Scientist: The target is a rhodanese domain-containing protein from Streptosporangiales: MTPGQARAVAEEFFNGVRPLTQALEVVVYGFKDGYVAWGREPGPEDPFTPPDIAGSGCIVIDGATGAIAIRPLLSPETVAAQWPG

The starting binder is a nanobody, numbered sequentially: QVQLQESGGGLVQPGGSLRLSCAASGSISYIINTGWYRQAPGKQREQVATIFRVGITMYADSVKGRFTISRDNAKNTVYLQMNSLKPEDTAVYYCNALDPPTENGFSHSWGQGTQVTVSS

Modelled complex:
Amino acid sequence: MTPGQARAVAEEFFNGVRPLTQALEVVVYGFKDGYVAWGREPGPEDPFTPPDIAGSGCIVIDGATGAIAIRPLLSPETVAAQWPG
Amino acid sequence: QVQLQESGGGLVQPGGSLRLSCAASGSISYIINTGWYRQAPGKQREQVATIFRVGITMYADSVKGRFTISRDNAKNTVYLQMNSLKPEDTAVYYCNALDPPTENGFSHSWGQGTQVTVSS
Repeated sequence: MTPGQARAVAEEFFNGVRPLTQALEVVVYGFKDGYVAWGREPGPEDPFTPPDIAGSGCIVIDGATGAIAIRPLLSPETVAAQWPG
Repeated sequence: QVQLQESGGGLVQPGGSLRLSCAASGSISYIINTGWYRQAPGKQREQVATIFRVGITMYADSVKGRFTISRDNAKNTVYLQMNSLKPEDTAVYYCNALDPPTENGFSHSWGQGTQVTVSS
């Protein structure tokens, strides 16, 4: 799986059911076995915007199988180091 | 949770073709990926093909160029076109779907399986 493909999958996961006006900024981090991705609010233009409710986590996309798992929102390095656990 | 029903398995000679179908019931509008797995007797279940809602596909190396996964969203159905079949493709083929994420995480739905036998 390429970084571009992983971004497309992550965009669909976090934004696929969101109105365009509420889209999250999707961040993708590549590692040996796949990708860590998460959604965050766009820059702080509105400090009263509620926190993101996408489960307060990240996803890991397995680069070989395409499997998706939800993990705690930690640094991507930590999430990758613990993968697949 | 999506309920899955496979069909299209059977007996075929080497070099032949089969088309497997996986019909989904319930709401699949949020299904992120669907796929086919297979398990031969005495072996571990292996991923064969995966299709994401966005249209990205992934294949096991052993089937690349011979198998094609596709999805018909109007019918809530995923297909596996299997060409140039080999005896090594003999297995029970299972459909799998990743249900939409919830606060409790992911849930996978599996079909009951359909037998594919490639024999001369």

Colleague: Every structure and outcome here comes from a computational prediction, with nothing measured in a lab.

Scientist: I'm deciding whether to order the Gly105Gln variant. Does it bind better or worse than the starting nanobody?

Colleague: Neither; predicted binding is about the same. With either residue at this CDR3 position, the binder has no reliable placement on the target, so there are no contacts to interpret. The starting sequence remains the working design.

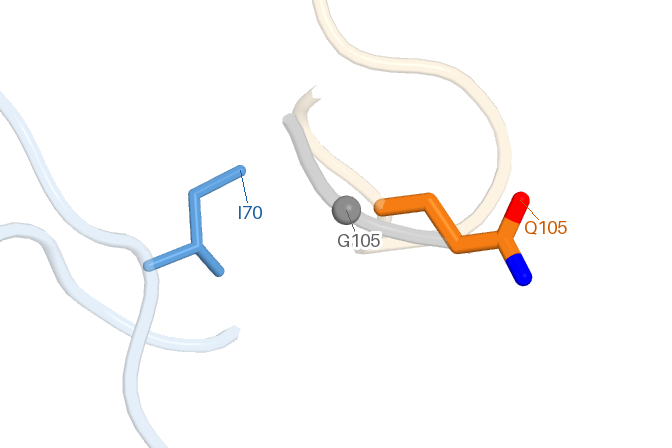
Gly105Gln is shown with target Ile70, with the old residue in gray, the new side chain in orange and the target in blue. Here and below, any dashes link polar atoms that lie close in one sampled model; a bond that most other predictions lack is treated as absent in the text.

Scientist: If Pro100Leu goes into the binder, is the complex more or less stable?

Colleague: More stable, by prediction. The binder now adopts a credible pose, with Leu100 in CDR3 against Phe13 on a target helix. Leucine may offer that ring more hydrophobic surface, or removing proline may free the loop's backbone. The edit enters the working design.

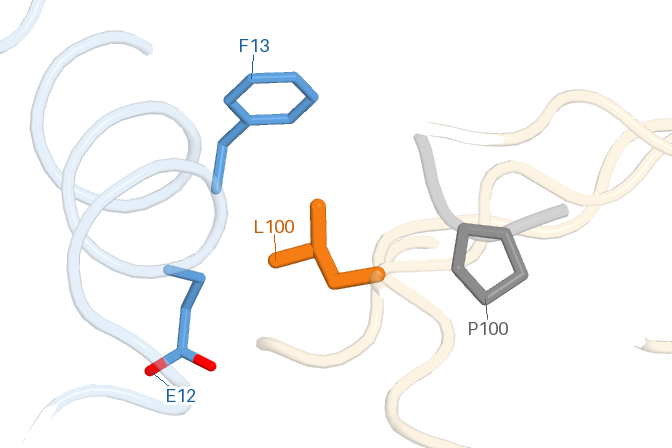
Pro100Leu is shown with target Glu12 and Phe13.

Scientist: How does Ile56Val + Phe106Leu bind compared with that design?

Colleague: It is predicted to bind far more tightly. In CDR2, Ile56 meets target Gln5, while Val56 meets Val9 as well. In CDR3, Phe106 rests on target Ile70, while Leu106 also reaches Phe13 and Ile68, spanning a hydrophobic patch between helix and strand.

Binder Val54, Leu100 and Pro101 gain contacts with target Val9, Val17 and Phe13, respectively, though binder Ile32 leaves target Glu12. The smaller side chains may let the surfaces settle together, but neither edit can take the credit alone. Both are kept.

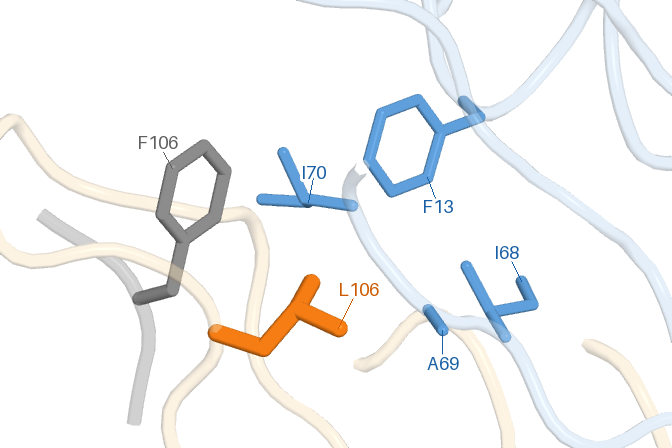
Phe106Leu is shown with target Phe13, Ile68, Ala69 and Ile70, with the old binder laid onto the new pose.

Scientist: True or false: Phe52Ile + Met58Val binds about as well as the working design.

Colleague: False; predicted binding is far worse. In the working design's CDR2, Phe52 lies against target Met1, Val9 and Gly66, and Met58 against target Met1, Ala64 and Thr65. With both side chains made smaller, the binder no longer docks convincingly. This pair alone cannot show which edit is responsible, and it is set aside.

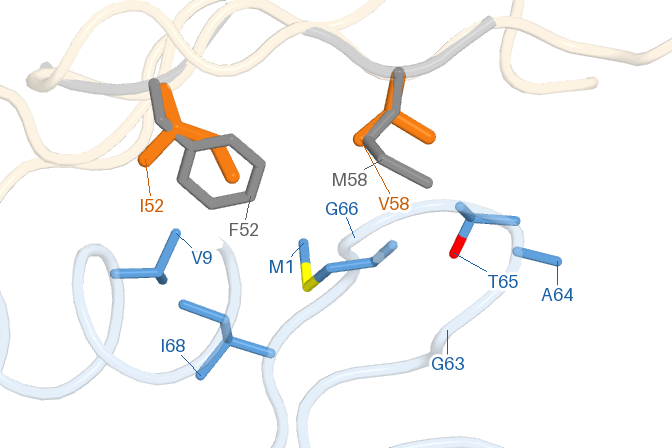
Phe52Ile + Met58Val is laid onto the earlier pose, near target Met1, Val9, Thr65 and Gly66.

Scientist: Suppose I order Phe52Trp + Val56Leu. Should I expect better or worse binding?

Colleague: Worse; predicted binding drops sharply. Binder Phe52 and Val56 both touch target Val9, and enlarging them together leaves no dependable pose. Crowding against the target helix is plausible, though the edits' effects can't be separated. Neither is kept.

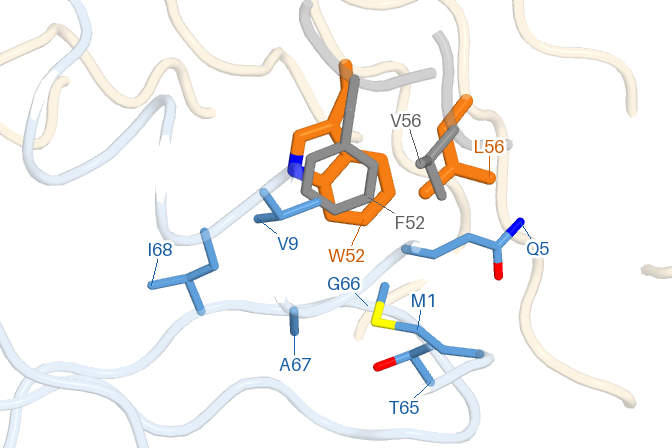
Phe52Trp + Val56Leu is shown with target residues including Met1, Gln5, Val9 and Gly66.

Scientist: Would Leu106Ile make the complex more or less stable?

Colleague: Less stable, in the model. Isoleucine retains target Phe13 and Ile70 but loses Ile68, and binder Pro101 comes away from target Phe13. The two side chains are equal in size, but isoleucine branches nearer the backbone, which suggests that shape matters on this patch. Leu106 stays.

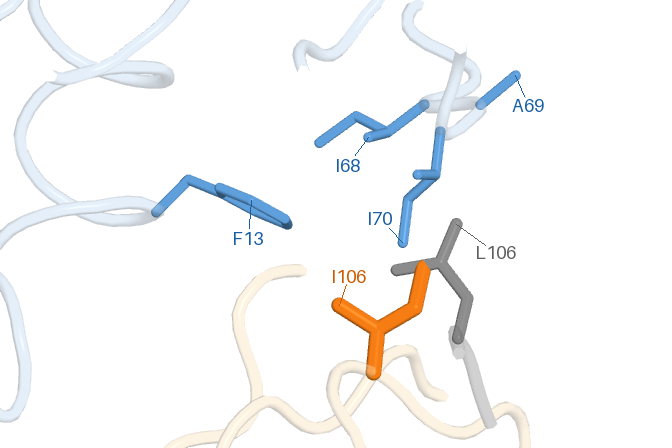
Leu106Ile is shown with target Phe13, Ile68, Ala69 and Ile70.

Scientist: Describe how Tyr30Phe + Met58Gln binds relative to the working design.

Colleague: Far more weakly, according to the prediction. Tyr30 in CDR1 hydrogen-bonds to target Glu12 and lies against it, Gly16 and Val17. Phenylalanine lacks tyrosine's hydroxyl, while glutamine puts a polar amide where binder Met58 meets target Met1, Ala64 and Thr65. Either could hurt, but the variant's placement is too uncertain to tell. Both edits are dropped.

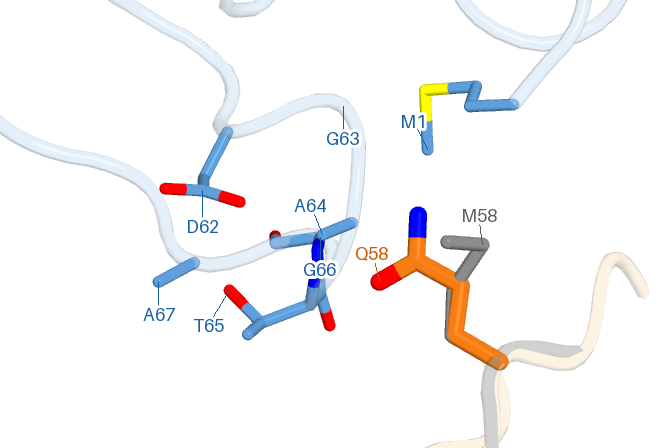
Met58Gln is laid onto the earlier pose, near target Met1, Ala64 and Thr65.

Scientist: My claim is that Met58Val alone leaves binding about equal. True or false?

Colleague: False; it is predicted to bind better. Valine keeps target Thr65 and gives up Met1 and Ala64. Meanwhile, binder Phe52 gains target Ile68, and binder Leu106 gains target Ala69. The shorter side chain may let those residues sit closer to the target strand.

Met58Val joins the working design. Since it helps alone, Phe52Ile is the likely cause of the loss when the two are paired.

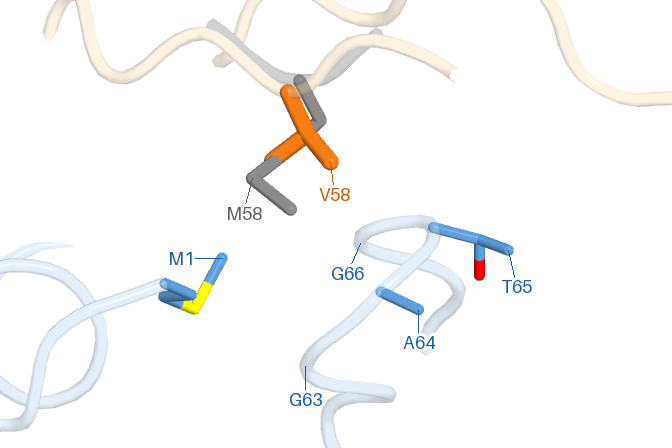
Met58Val is shown with target Met1 and the loop from Gly63 to Gly66.

Scientist: I'm considering ordering Glu103Phe. Is its binding better or worse?

Colleague: Worse; computed binding falls. Neither side chain at this CDR3 position touches the target consistently, yet binder Tyr30 loses its hydrogen bond to target Glu12 and its packing with Glu12 and Gly16. The effect looks indirect, and the contacts don't reveal how it reaches CDR1. Glu103 stays.

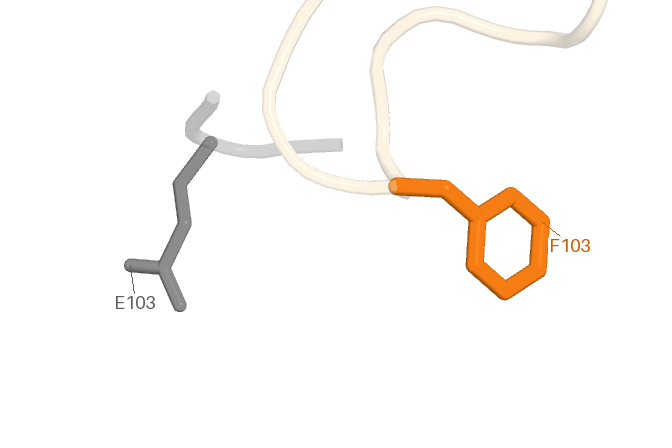
Glu103Phe is shown with the old binder laid onto the new pose and no target residue close enough to draw.

Scientist: And with Asn104Phe, is the complex more or less stable?

Colleague: About equally stable, as modelled. Neither asparagine nor phenylalanine makes lasting contact from this CDR3 position, so the added ring apparently has nothing on the target to bury itself against. The working design is unchanged.

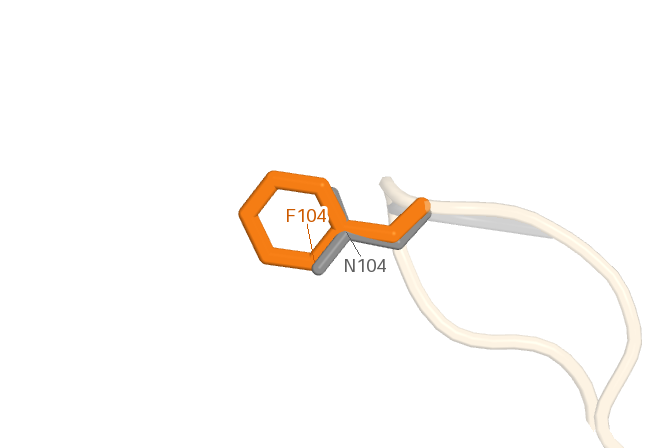
Asn104Phe is shown with no target residue near enough to draw.

Scientist: How does Leu106Val compare with the working design?

Colleague: It is expected to bind more weakly. Valine still touches target Phe13 and Ile70, but loses leucine's contacts with Ile68 and Ala69. Binder Pro101 again parts from target Phe13. Like isoleucine, valine branches close to the backbone, and it seems unable to cover the whole patch. It isn't adopted.

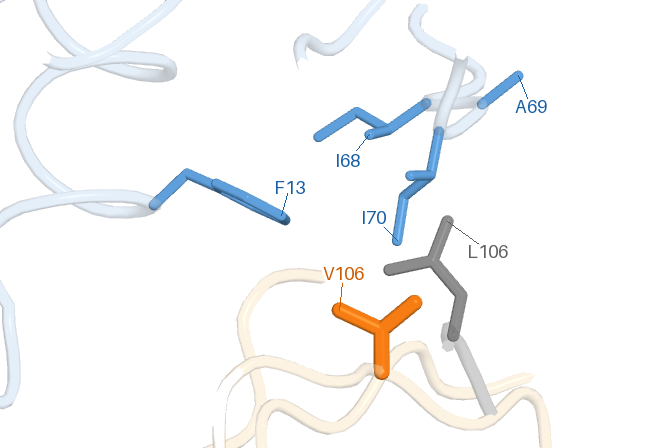
Leu106Val is shown with target Phe13, Ile68, Ala69 and Ile70.

Scientist: True or false: Val56Phe + Leu98Phe and the working design bind about equally.

Colleague: False; the variant is predicted to bind far worse. Binder Phe56 keeps target Gln5 but trades Val9 for Met1. In CDR3, Phe98 keeps leucine's contact with target Ile68 and adds Phe13, which binder Leu100 also gains.

However, binder Phe52 and Leu106 both lose target Ile68, and binder Val54 loses target Val9. One or both rings may prop the interface apart, making contacts at their neighbours' expense. Neither is carried forward.

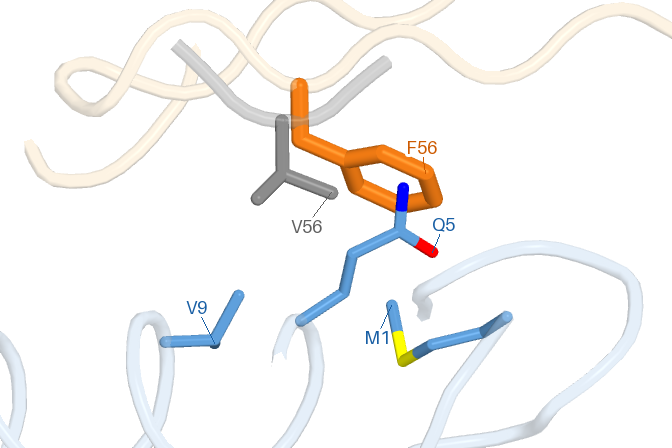
Val56Phe is shown with target Met1, Gln5 and Val9.

Scientist: If I order Phe52Tyr, do I get a better or worse binder?

Colleague: A far worse one, by prediction. Tyrosine preserves phenylalanine's contacts with target Met1, Val9, Gly66 and Ile68, and even adds a hydrogen bond to the Gly66 backbone. The contacts therefore don't explain the drop. Possibly, stripping water from a hydroxyl in this largely nonpolar site costs more than the bond repays. Phe52 stays.

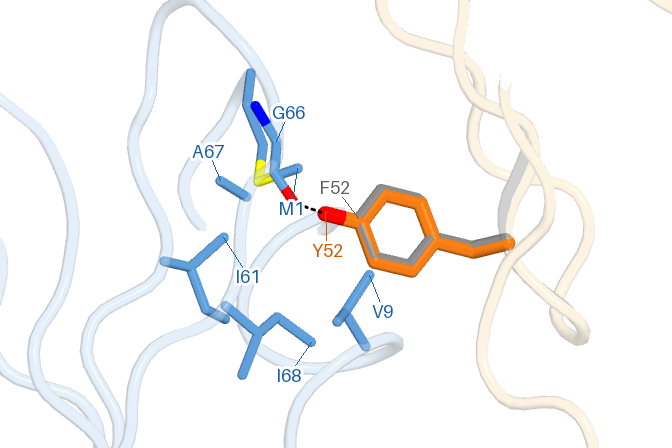
Phe52Tyr is shown with target residues including Met1, Val9, Gly66 and Ile68.

Scientist: Does Leu106Tyr give a more or less stable complex?

Colleague: The modelled complex is much less stable. Tyrosine holds target Phe13 and Ile70 but loses Ile68 and Ala69. Binder Leu100 shifts from target Val17 to Phe13, binder Pro101 loses that ring, and binder Val58 picks up target Gly66. A broad, flat side chain seems to fit poorly where leucine nestles, so the edit is dropped.

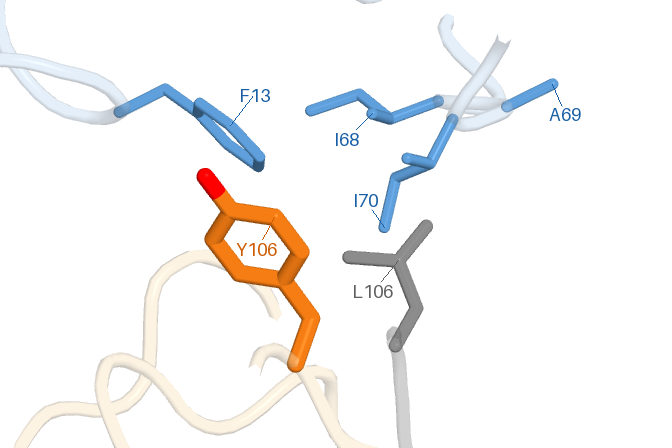
Leu106Tyr is shown with target Phe13, Ile68, Ala69 and Ile70.

Scientist: Describe the binding of Leu100Met next to the working design.

Colleague: Its predicted binding is essentially the same. Binder Leu100 rests on target Val17, whereas methionine only grazes target Glu12 and Phe13. That particular leucine contact thus seems dispensable. The earlier gain here may owe something to removing proline, though this doesn't prove it. Leu100 is retained.

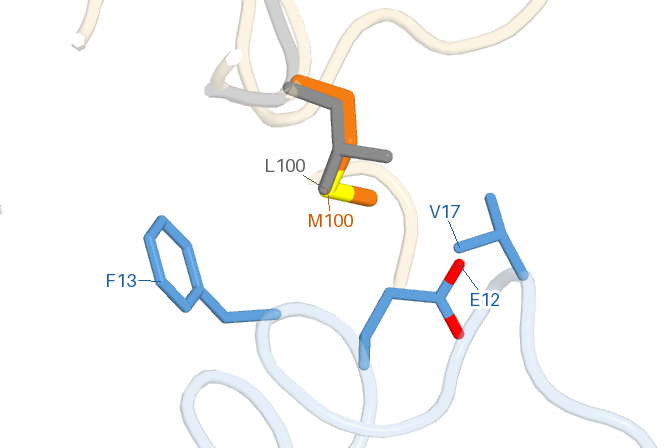
Leu100Met is shown with target Glu12, Phe13 and Val17.

Scientist: Another claim: Glu103Phe + Leu106Val binds about as well as the working design. True or false?

Colleague: False; computed binding is far worse. Binder position 103 still has no persistent target contact. Val106 loses target Ile68 and Ala69, and binder Pro101 loses target Phe13, as with valine alone. Each edit is unfavorable by itself and their costs appear to accumulate, although the contacts don't account for the extra loss. Neither is kept.

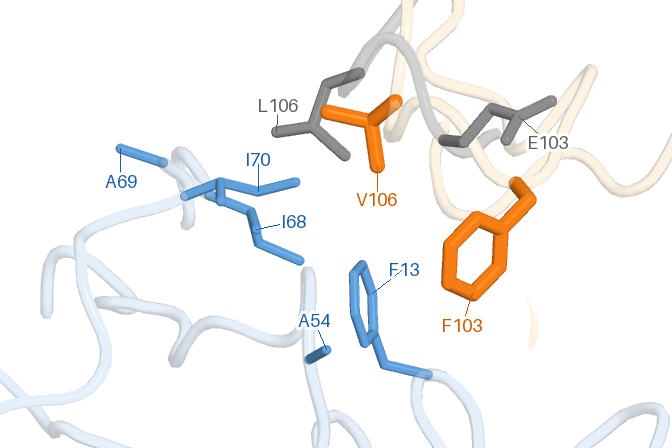
Glu103Phe + Leu106Val is shown with target Phe13, Ala54, Ile68, Ala69 and Ile70.

Scientist: What about ordering Ile32Val + Val58His? Better or worse?

Colleague: Much worse, the prediction says. In the working design, Ile32 in CDR1 touches target Phe13, and Val58 touches target Thr65. The variant has no trustworthy bound arrangement. Shortening Ile32 could weaken its packing, or the larger, more polar histidine could sit badly against the target loop, but the blame can't be divided. The working design stands.

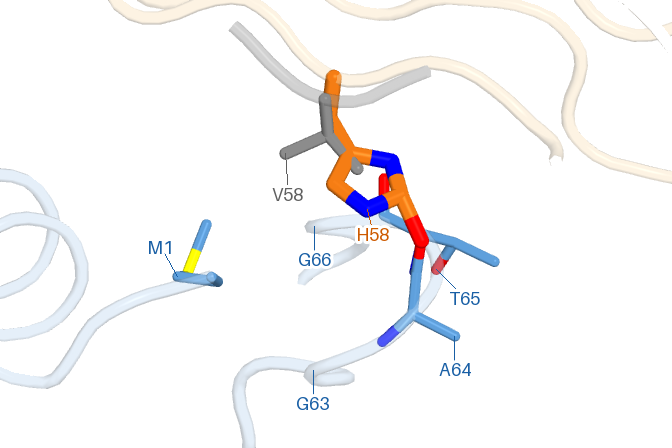
Val58His is shown with target Met1 and the loop from Gly63 to Gly66.

Scientist: With Leu106Ala in the binder, is the complex more or less stable?

Colleague: Far less stable, as computed. Alanine keeps only target Phe13, losing Ile68, Ala69 and Ile70 on the strand, and binder Pro101 loses target Phe13. New contacts from binder Ile32 to target Glu12 and from binder Leu100 to target Phe13 don't compensate. A methyl group is probably too short to bridge helix and strand. Leu106 stays.

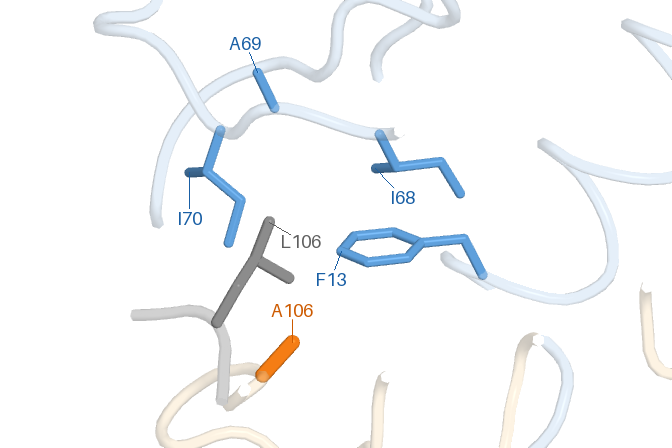
Leu106Ala is shown with target Phe13, Ile68, Ala69 and Ile70.

Scientist: Which design comes out best overall?

Colleague: The one carrying Ile56Val + Met58Val + Pro100Leu + Phe106Leu. It is predicted to bind far better than the start, with moderate confidence in its interface.

Its sequence is: QVQLQESGGGLVQPGGSLRLSCAASGSISYIINTGWYRQAPGKQREQVATIFRVGVTVYADSVKGRFTISRDNAKNTVYLQMNSLKPEDTAVYYCNALDLPTENGLSHSWGQGTQVTVSS

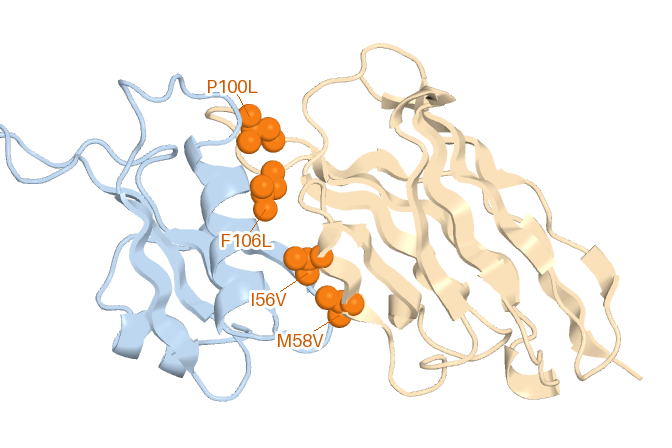
The whole final complex is shown with the target in pale blue, the binder in pale orange and the side chains that differ from the start as orange spheres.

Scientist: So what does this target want from a binder?

Colleague: The predictions favor closely fitted hydrophobic side chains over the target's helical Val9 and Phe13 and its strand from Ile68 to Ile70. The clearest preference is for leucine at binder position 106, which bridges helix and strand and outperforms isoleucine, valine, alanine and tyrosine. Binder position 52 favors phenylalanine: tyrosine is much worse, isoleucine probably is too, and tryptophan fares badly but appears only in a pair.

Compact valine suits binder position 58 and seems to suit 56, where all the evidence comes from paired edits. Position 100 takes leucine or methionine in place of proline. Around this core, binder Tyr30 hydrogen-bonds to target Glu12 and binder Arg53 forms a salt bridge with it, while binder Ile32, Gln47, Val54, Leu98 and Pro101 add packing. None of these is edited alone, so their individual importance is uncertain.

The predictions argue against adding a hydroxyl at binder position 52, putting rings at 56 and 98 together, or replacing Glu103 with phenylalanine, even though it lies outside the contact surface. They favor side chains that leave room for their neighbours to stay seated on the target.